The target was an SOS-response transcriptional repressor.

Target sequence: MTESIVARNTKRIIDEKCYNKGAIGRKAGYDIKKFSNMLHGRKIITDIDVFNIANALEVEPNELFKE

Starting nanobody (VHH) sequence, numbered sequentially: QVQLQESGGGLVMTGGSLRLSCAVSGRTSSNMPMAWFRQAPGKEREFVSGMYERIGLKYSADSVKDRFTISRDKTKNTVYLQMNSLKPEDTAVYYCAATDDSAIDLFLRADFYDYWGQGTQVTVSS

Computed backbone of the complex, before any changes:
């Protein structure tokens, strides 16, 4: 089973930049519960979610797929 | 019904260049996640480079990211892999792949992709 690569990289970037997780989730258009579920593998992350998260983090989408 | 046909493989010297092409029929290539995978003898298929234009995604594996570039020609419905500074370890069969699936979190995984070409051999000699 593959761990969510987008969730792993999202958490990494939030930590590296000292961002507030709740603030990033709201900026991406999610309530805190939905965003938390994405980050912990309880919701499927779709193409639209990648777009929203990348924009909120101010990174290119490819940054969410680094191994 | 989506069909993929690779071309452009061959023999090339170390340091050389090749451009692989993937002709797409049945669907517009910009509306699908598209990727190149490769498989060397005795190894599993590995992700090389991919794109999904709808969300601005382009990503290449670390081993090739400064040497290989994925691109698309909208008018020809064709996806390319430009391979520069080739090394013997790049020797493999290269496959073009595509899918209708929106679960893009699986973008790097071979089992994410539903449609595959037959592959084109790239051999890099020293």
């Amino acid at each position: 089973m593959t761990e969510s690569i987008v969730a792993r990289n999202t958490k990494r970037i939030i930590d590296e930049k000292c961002y507030n997780k709740g603030a990033i989730g709201r900026k991406a258009g999610y309530d805190i519960k939905k965003f938390s579920n994405m980050l912990h593998g309880r919701k499927i992350i779709t193409d639209i979610d990648v777009f929203n998260i990348a924009n909120a983090l101010e990174v290119e989408p490819n940054e969410l797929f680094k191994e | 019904q989506v069909q993929l046909q690779e071309s452009g493989g061959g023999l090339v010297m170390t340091g050389g260049s090749l451009r692989l092409s993937c002709a797409v029929s049945g669907r517009t290539s910009s509306n699908m996640p598209m990727a190149w995978f490769r498989q060397a003898p005795g190894k599993e298929r590995e992700f090389v480079s991919g794109m999904y234009e709808r969300i601005g995604l382009k990503y290449s594996a670390d081993s090739v990211k400064d040497r290989f570039t994925i691109s698309r020609d909208k008018t020809k419905n064709t996806v390319y892999l430009q391979m520069n500074s080739l090394k013997p370890e790049d020797t493999a069969v290269y496959y073009c792949a595509a899918t209708d699936d929106s679960a893009i979190d699986l973008f790097l995984r071979a089992d994410f992709y539903d449609y595959w070409g037959q592959g084109t051999q790239v051999t890099v000699s020293s």

No binding was measured, and all structures and effects described here came from computational prediction.

## Design 1: A103Y

A103Y in the binder was expected to leave affinity for the target essentially intact. Ala103, in CDR3, had only grazed target Ile44 and Ile45. Tyrosine rested against Ile44, but binder Asp105 lost its contact with Ile45, so gain and loss may have cancelled. The starting sequence remained the template for further mutation.

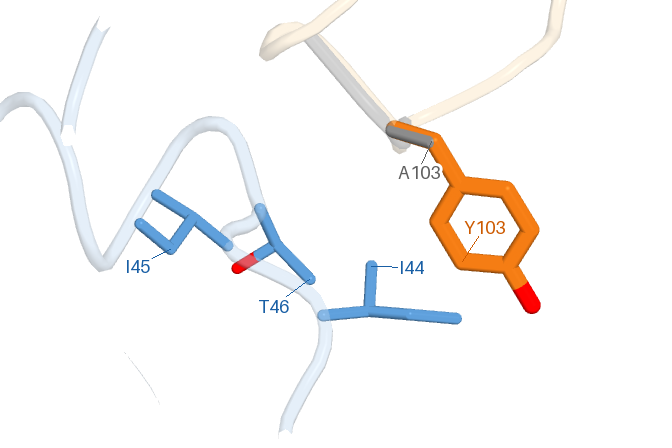
A103Y beside target Ile44, Ile45 and Thr46, with the old side chain in gray, the new one in orange and target residues in blue. In every panel, a dashed line is a polar contact in that particular model; some don't hold up in repeat predictions, and the text doesn't count them.

## Design 2: R54N/I55W

With R54N/I55W, the binder was predicted to bind much less avidly. In the template's CDR2, Arg54 formed a salt bridge with target Asp47, and Ile55 lay against Asp47 and Val50. The variant could not be placed reliably on the target and was discarded. Asparagine lacks the positive charge and tryptophan may have been too bulky, but their effects could not be separated.

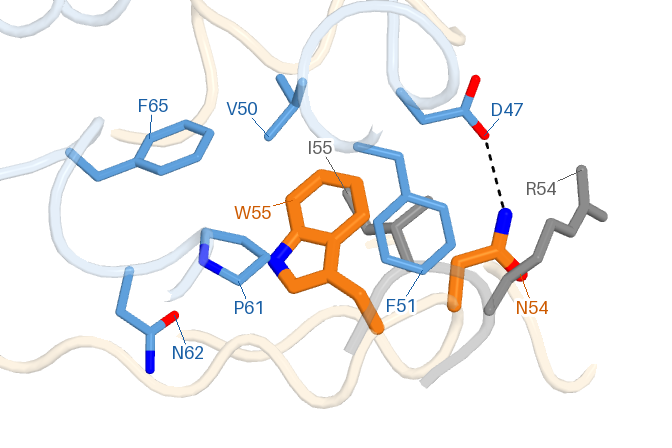
R54N/I55W with target Asp47, Val50, Phe51 and Pro61.

## Design 3: L57R/F107V

Relative to the template, L57R/F107V greatly weakened the predicted association. Binder Leu57 had contacted target Pro61, Asn62 and Phe65, and Phe107 met Phe65 from CDR3. No dependable binding mode emerged, and the pair was dropped. Introducing a charge and shrinking an aromatic side chain plausibly disrupted the nonpolar packing around Phe65.

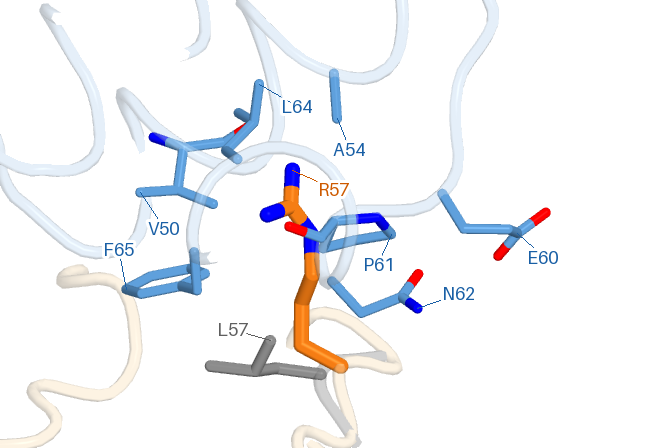
L57R, laid onto the template's pose, near target Pro61, Asn62 and Phe65.

## Design 4: L57M/Y59G

Following L57M/Y59G, the complex showed impaired binding in the model. Binder Tyr59, in CDR2, had lain along target Asn62, Phe65 and Lys66 and hydrogen-bonded to the Phe65 backbone. The variant's pose was uncertain, and it was not kept. Methionine preserves much of leucine's nonpolar character, so removal of the tyrosine side chain was the likelier cause, although neither mutation was tested alone.

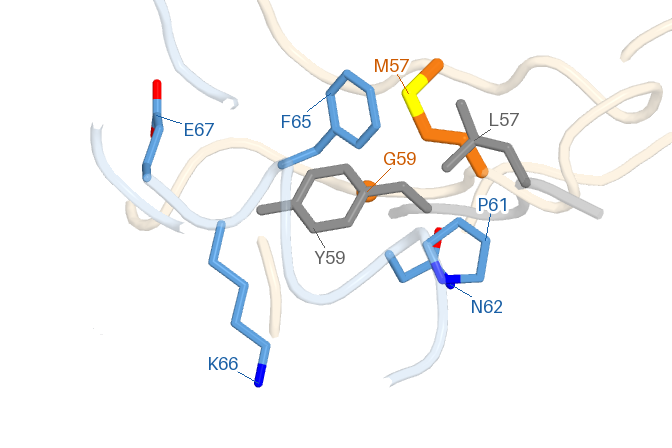
L57M/Y59G with target Pro61, Asn62, Phe65 and Lys66.

## Design 5: D105Q

D105Q was expected to raise affinity for the target. Asp105, in CDR3, had hydrogen-bonded to target Ser4 and the backbone of Ile5 and Val6, while touching Val6 and Ile45. Glutamine gave up those bonds, lay against Ser4, Ile44 and Ile45, and hydrogen-bonded to the Ile45 backbone through both its side chain and main chain. A longer, neutral amide that can donate hydrogen bonds apparently suited this isoleucine-rich loop better than a carboxylate. This design became the template.

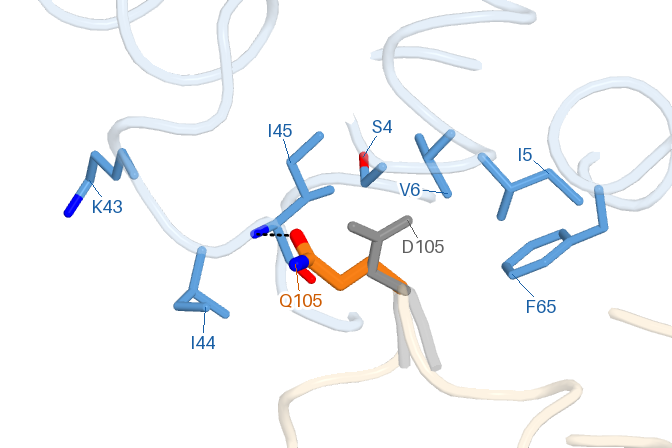
D105Q among target Ser4, Ile5, Val6, Ile44 and Ile45.

## Design 6: A103E

With A103E, the binder was predicted to bind less avidly. Glutamate made fuller contact with target Ile44 than alanine had, as tyrosine did earlier, but gained no salt bridge or hydrogen bond. The cost of holding an unpaired charge against a nonpolar residue may explain the decline. Ala103 was retained.

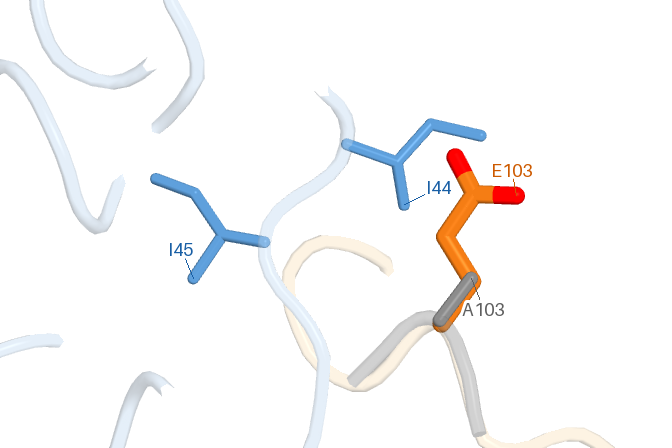
A103E next to target Ile44 and Ile45.

## Design 7: K58R/S102A

Compared with the template, K58R/S102A weakened the modelled association. Binder residue 58, in CDR2, only brushed target Asn62 as either lysine or arginine. In CDR3, Ala102 kept the main-chain hydrogen bond that serine had made with target Asp47. The unchanged contacts did not account for the result, and neither mutation was carried forward.

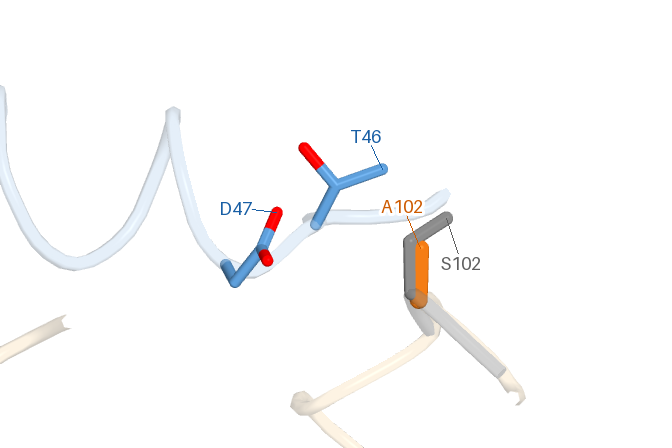
S102A beside target Thr46 and Asp47.

## Design 8: Y59K/S102F

After Y59K/S102F, the complex showed poorer predicted binding. Binder Lys59 still reached target Phe65, but lacked tyrosine's contacts with Asn62 and Lys66 and its hydrogen bond to the Phe65 backbone. Phe102 preserved the main-chain bond to target Asp47 and added nothing. As in design 4, the loss of tyrosine was a plausible but unisolated cause. The template was unchanged.

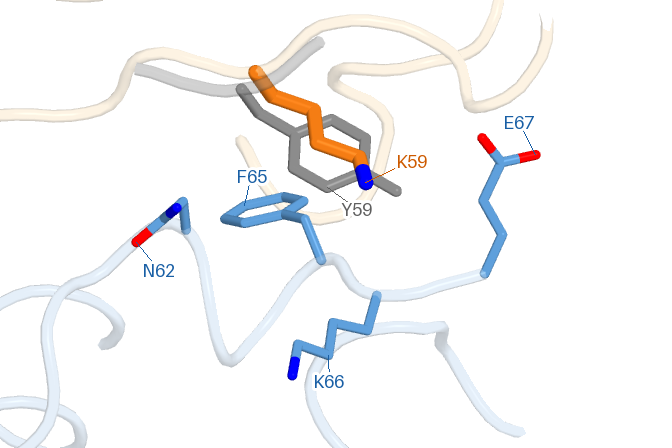
Y59K with target Asn62, Phe65, Lys66 and Glu67.

## Design 9: R54K/S102T

R54K/S102T was expected to increase affinity. Binder Lys54 maintained the salt bridge with target Asp47. Thr102 kept the main-chain bond to Asp47 and also nestled against it, presumably through its extra methyl group. Elsewhere, binder Tyr59 gained a hydrogen bond to the backbone of target Glu67. A closer fit around Asp47 may have helped, though neither mutation could be credited alone. Both entered the template.

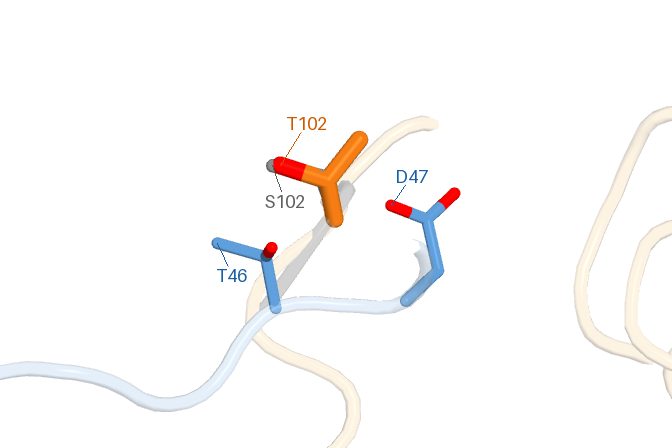
S102T beside target Thr46 and Asp47.

## Design 10: I104V

Carrying I104V, the binder was predicted to bind more avidly. Ile104, in CDR3, had contacted target Thr46, Asp47, Val50 and Phe65. Valine kept only Asp47 and Phe65, while binder Leu108 came to rest against Phe65. The shorter side chain may have relieved crowding and let the loop settle, which would explain an improvement despite reduced contact at this position. The design became the template.

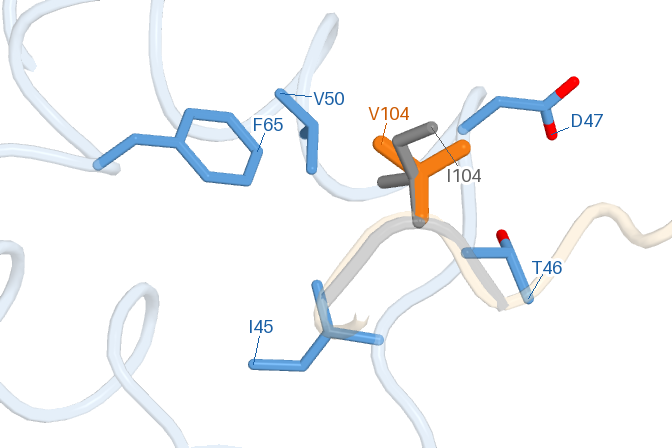
I104V among target Thr46, Asp47, Val50 and Phe65.

## Design 11: L57K

Relative to the template, L57K sharply weakened the predicted association. Leucine had sat against target Pro61, Asn62 and Phe65, and with lysine the model found no trustworthy pose. This single mutation echoed the arginine variant in design 3 and suggested that the largely nonpolar patch tolerated a long, positively charged side chain poorly. Leu57 was retained.

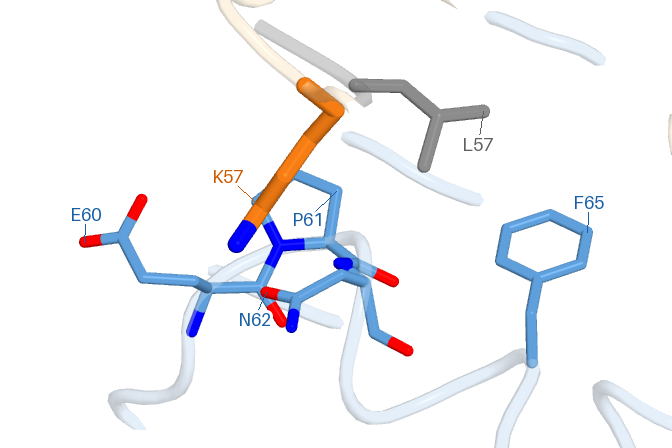
L57K, superimposed on the template's pose, near target Glu60, Pro61, Asn62 and Phe65.

## Design 12: Y52K/G56R

Following Y52K/G56R, the modelled complex showed severely impaired binding. In CDR2, Lys52 replaced tyrosine's hydrogen bond to target Asp47 with a salt bridge. Where glycine had only grazed target Pro61, Arg56 pressed against it, hydrogen-bonded to Asn55 and formed a salt bridge with Glu60. However, binder Lys54 lost its bridge to Asp47, Leu57 lost target Asn62, and Leu108 lost Phe65. The new charge pairs may have come at the cost of the loop's overall fit, and the design was discarded.

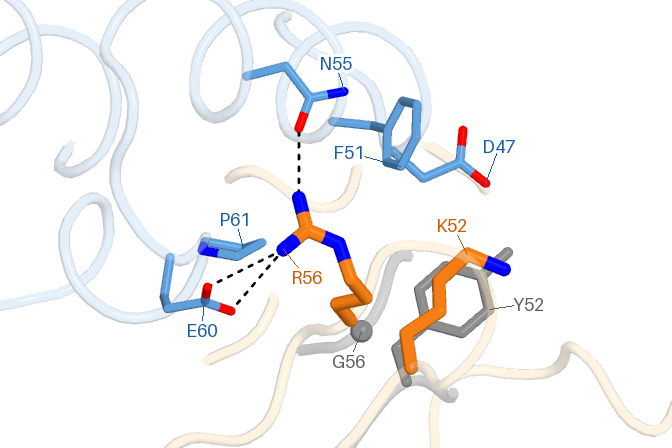
Y52K/G56R with target Asp47, Asn55, Glu60 and Pro61.

## Design 13: K54Y

K54Y was expected to leave affinity about the same. Tyrosine gave up the salt bridge with target Asp47 and only skimmed Asp47 and Ile48. The bridge therefore appeared dispensable, perhaps because ion pairs exposed to water often contribute little. This also made charge loss a less likely explanation for design 2. The template kept Lys54.

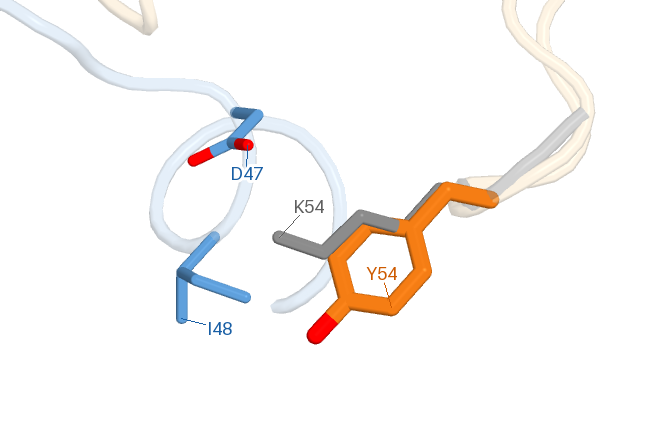
K54Y near target Asp47 and Ile48.

## Design 14: K58H

With K58H, the binder was predicted to bind much as before. Histidine, like lysine, made only glancing contact with target Asn62, consistent with a peripheral position. Binder Leu108 lost its contact with target Phe65 at no evident cost, so that contact alone probably did not explain the gain in design 10. The mutation was not adopted.

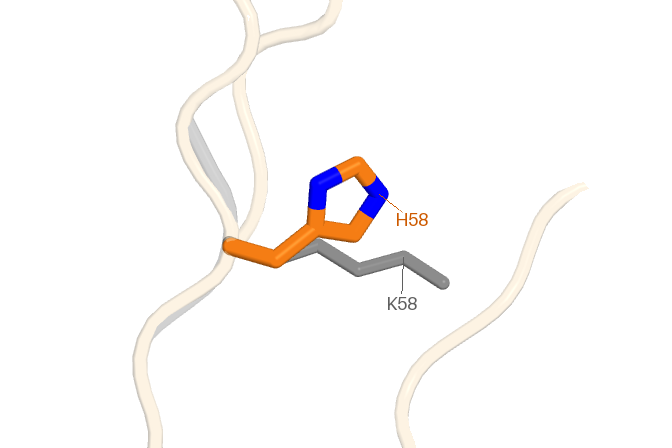
K58H, with no target residue close enough to be drawn.

## Design 15: G56Y/Q105V

Against the template, G56Y/Q105V greatly weakened the computed association. Binder Tyr56 gained contact with target Phe51. Val105 still touched target Ser4, Val6 and Ile45, but lost Ile44 and the hydrogen bonds to the Ile45 backbone. Binder Val104 shifted from target Phe65 to Val50, and Leu108 also left Phe65. Either the missing hydrogen bonds or the replacement of a flexible glycine, also seen in design 12, could have been responsible. The pair was dropped.

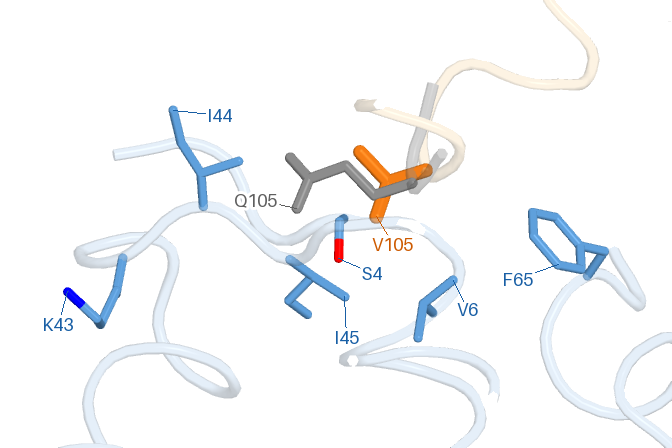
Q105V among target Ser4, Val6, Ile44 and Ile45.

## Design 16: A103S

After A103S, the complex showed reduced binding in the prediction. Serine, like alanine, lay at the fringe of target Ile44, Ile45 and Thr46, and binder Leu108 again lost target Phe65. These contacts offered little explanation. Together with the glutamate and tyrosine variants, the result hinted that a polar group near the isoleucines was unfavorable without an accompanying nonpolar surface. Ala103 stayed.

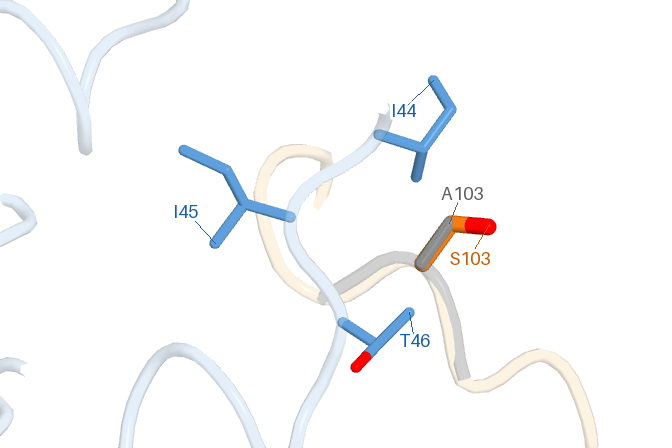
A103S beside target Ile44, Ile45 and Thr46.

## Design 17: K58M/V104I

K58M/V104I was expected to lower affinity. Binder Met58 remained marginal to target Asn62. Ile104 regained its contacts with target Thr46 and Val50, while binder Leu108 lost Phe65. The outcome mirrored design 10 and supported a preference for valine, although methionine could also have contributed. The template was kept.

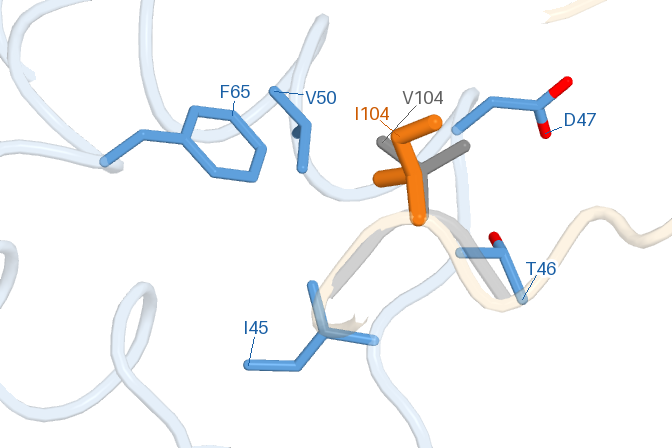
V104I among target Thr46, Asp47, Val50 and Phe65.

## Final design and target preferences

Design 10, carrying R54K/S102T/I104V/D105Q, was the best overall. It was predicted to bind far better than the starting nanobody, and its interface was modelled with confidence.

Final sequence: QVQLQESGGGLVMTGGSLRLSCAVSGRTSSNMPMAWFRQAPGKEREFVSGMYEKIGLKYSADSVKDRFTISRDKTKNTVYLQMNSLKPEDTAVYYCAATDDTAVQLFLRADFYDYWGQGTQVTVSS

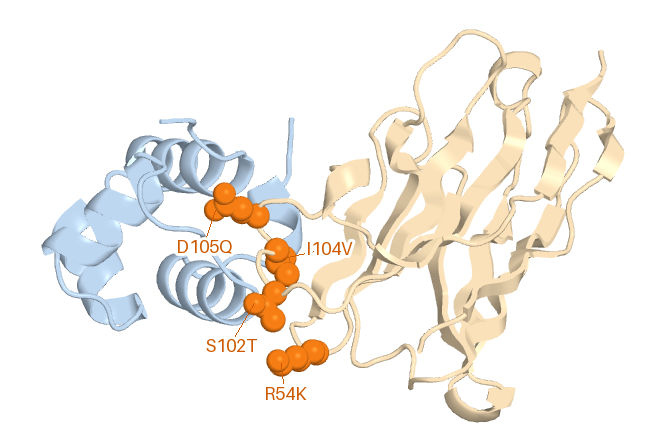
The whole final complex, with the target in pale blue, the binder in pale orange and the side chains that differ from the start as orange spheres.

The predictions favored a binder built around target Phe65, Asp47 and Ile45. Phe65 was surrounded by the nonpolar and aromatic side chains of binder Leu57, Tyr59, Val104, Phe107 and Leu108. The clearest preferences were for leucine over lysine at 57 and valine over isoleucine at 104. Tyr59 also supplied a hydrogen bond to the target backbone, but its value and that of Phe107 rested on paired mutations.

At target Asp47, the favored arrangement combined a hydrogen bond from binder Tyr52, a main-chain bond and close fit from Thr102, and nonpolar contact from Ile55, which extended to target Val50 and Phe51. At Ile45, the predictions favored a neutral amide, binder Gln105, able to bond to the exposed backbone. Binder position 54 accepted lysine or tyrosine, and position 58 lysine or histidine.

The predictions argued against a positive charge at binder position 57, glutamate or serine at 103 and, less certainly, tryptophan at 55 or a large residue in place of Gly56. Added salt bridges and larger side chains did not reliably improve predicted binding, which appeared to depend more on the fit of the existing loops.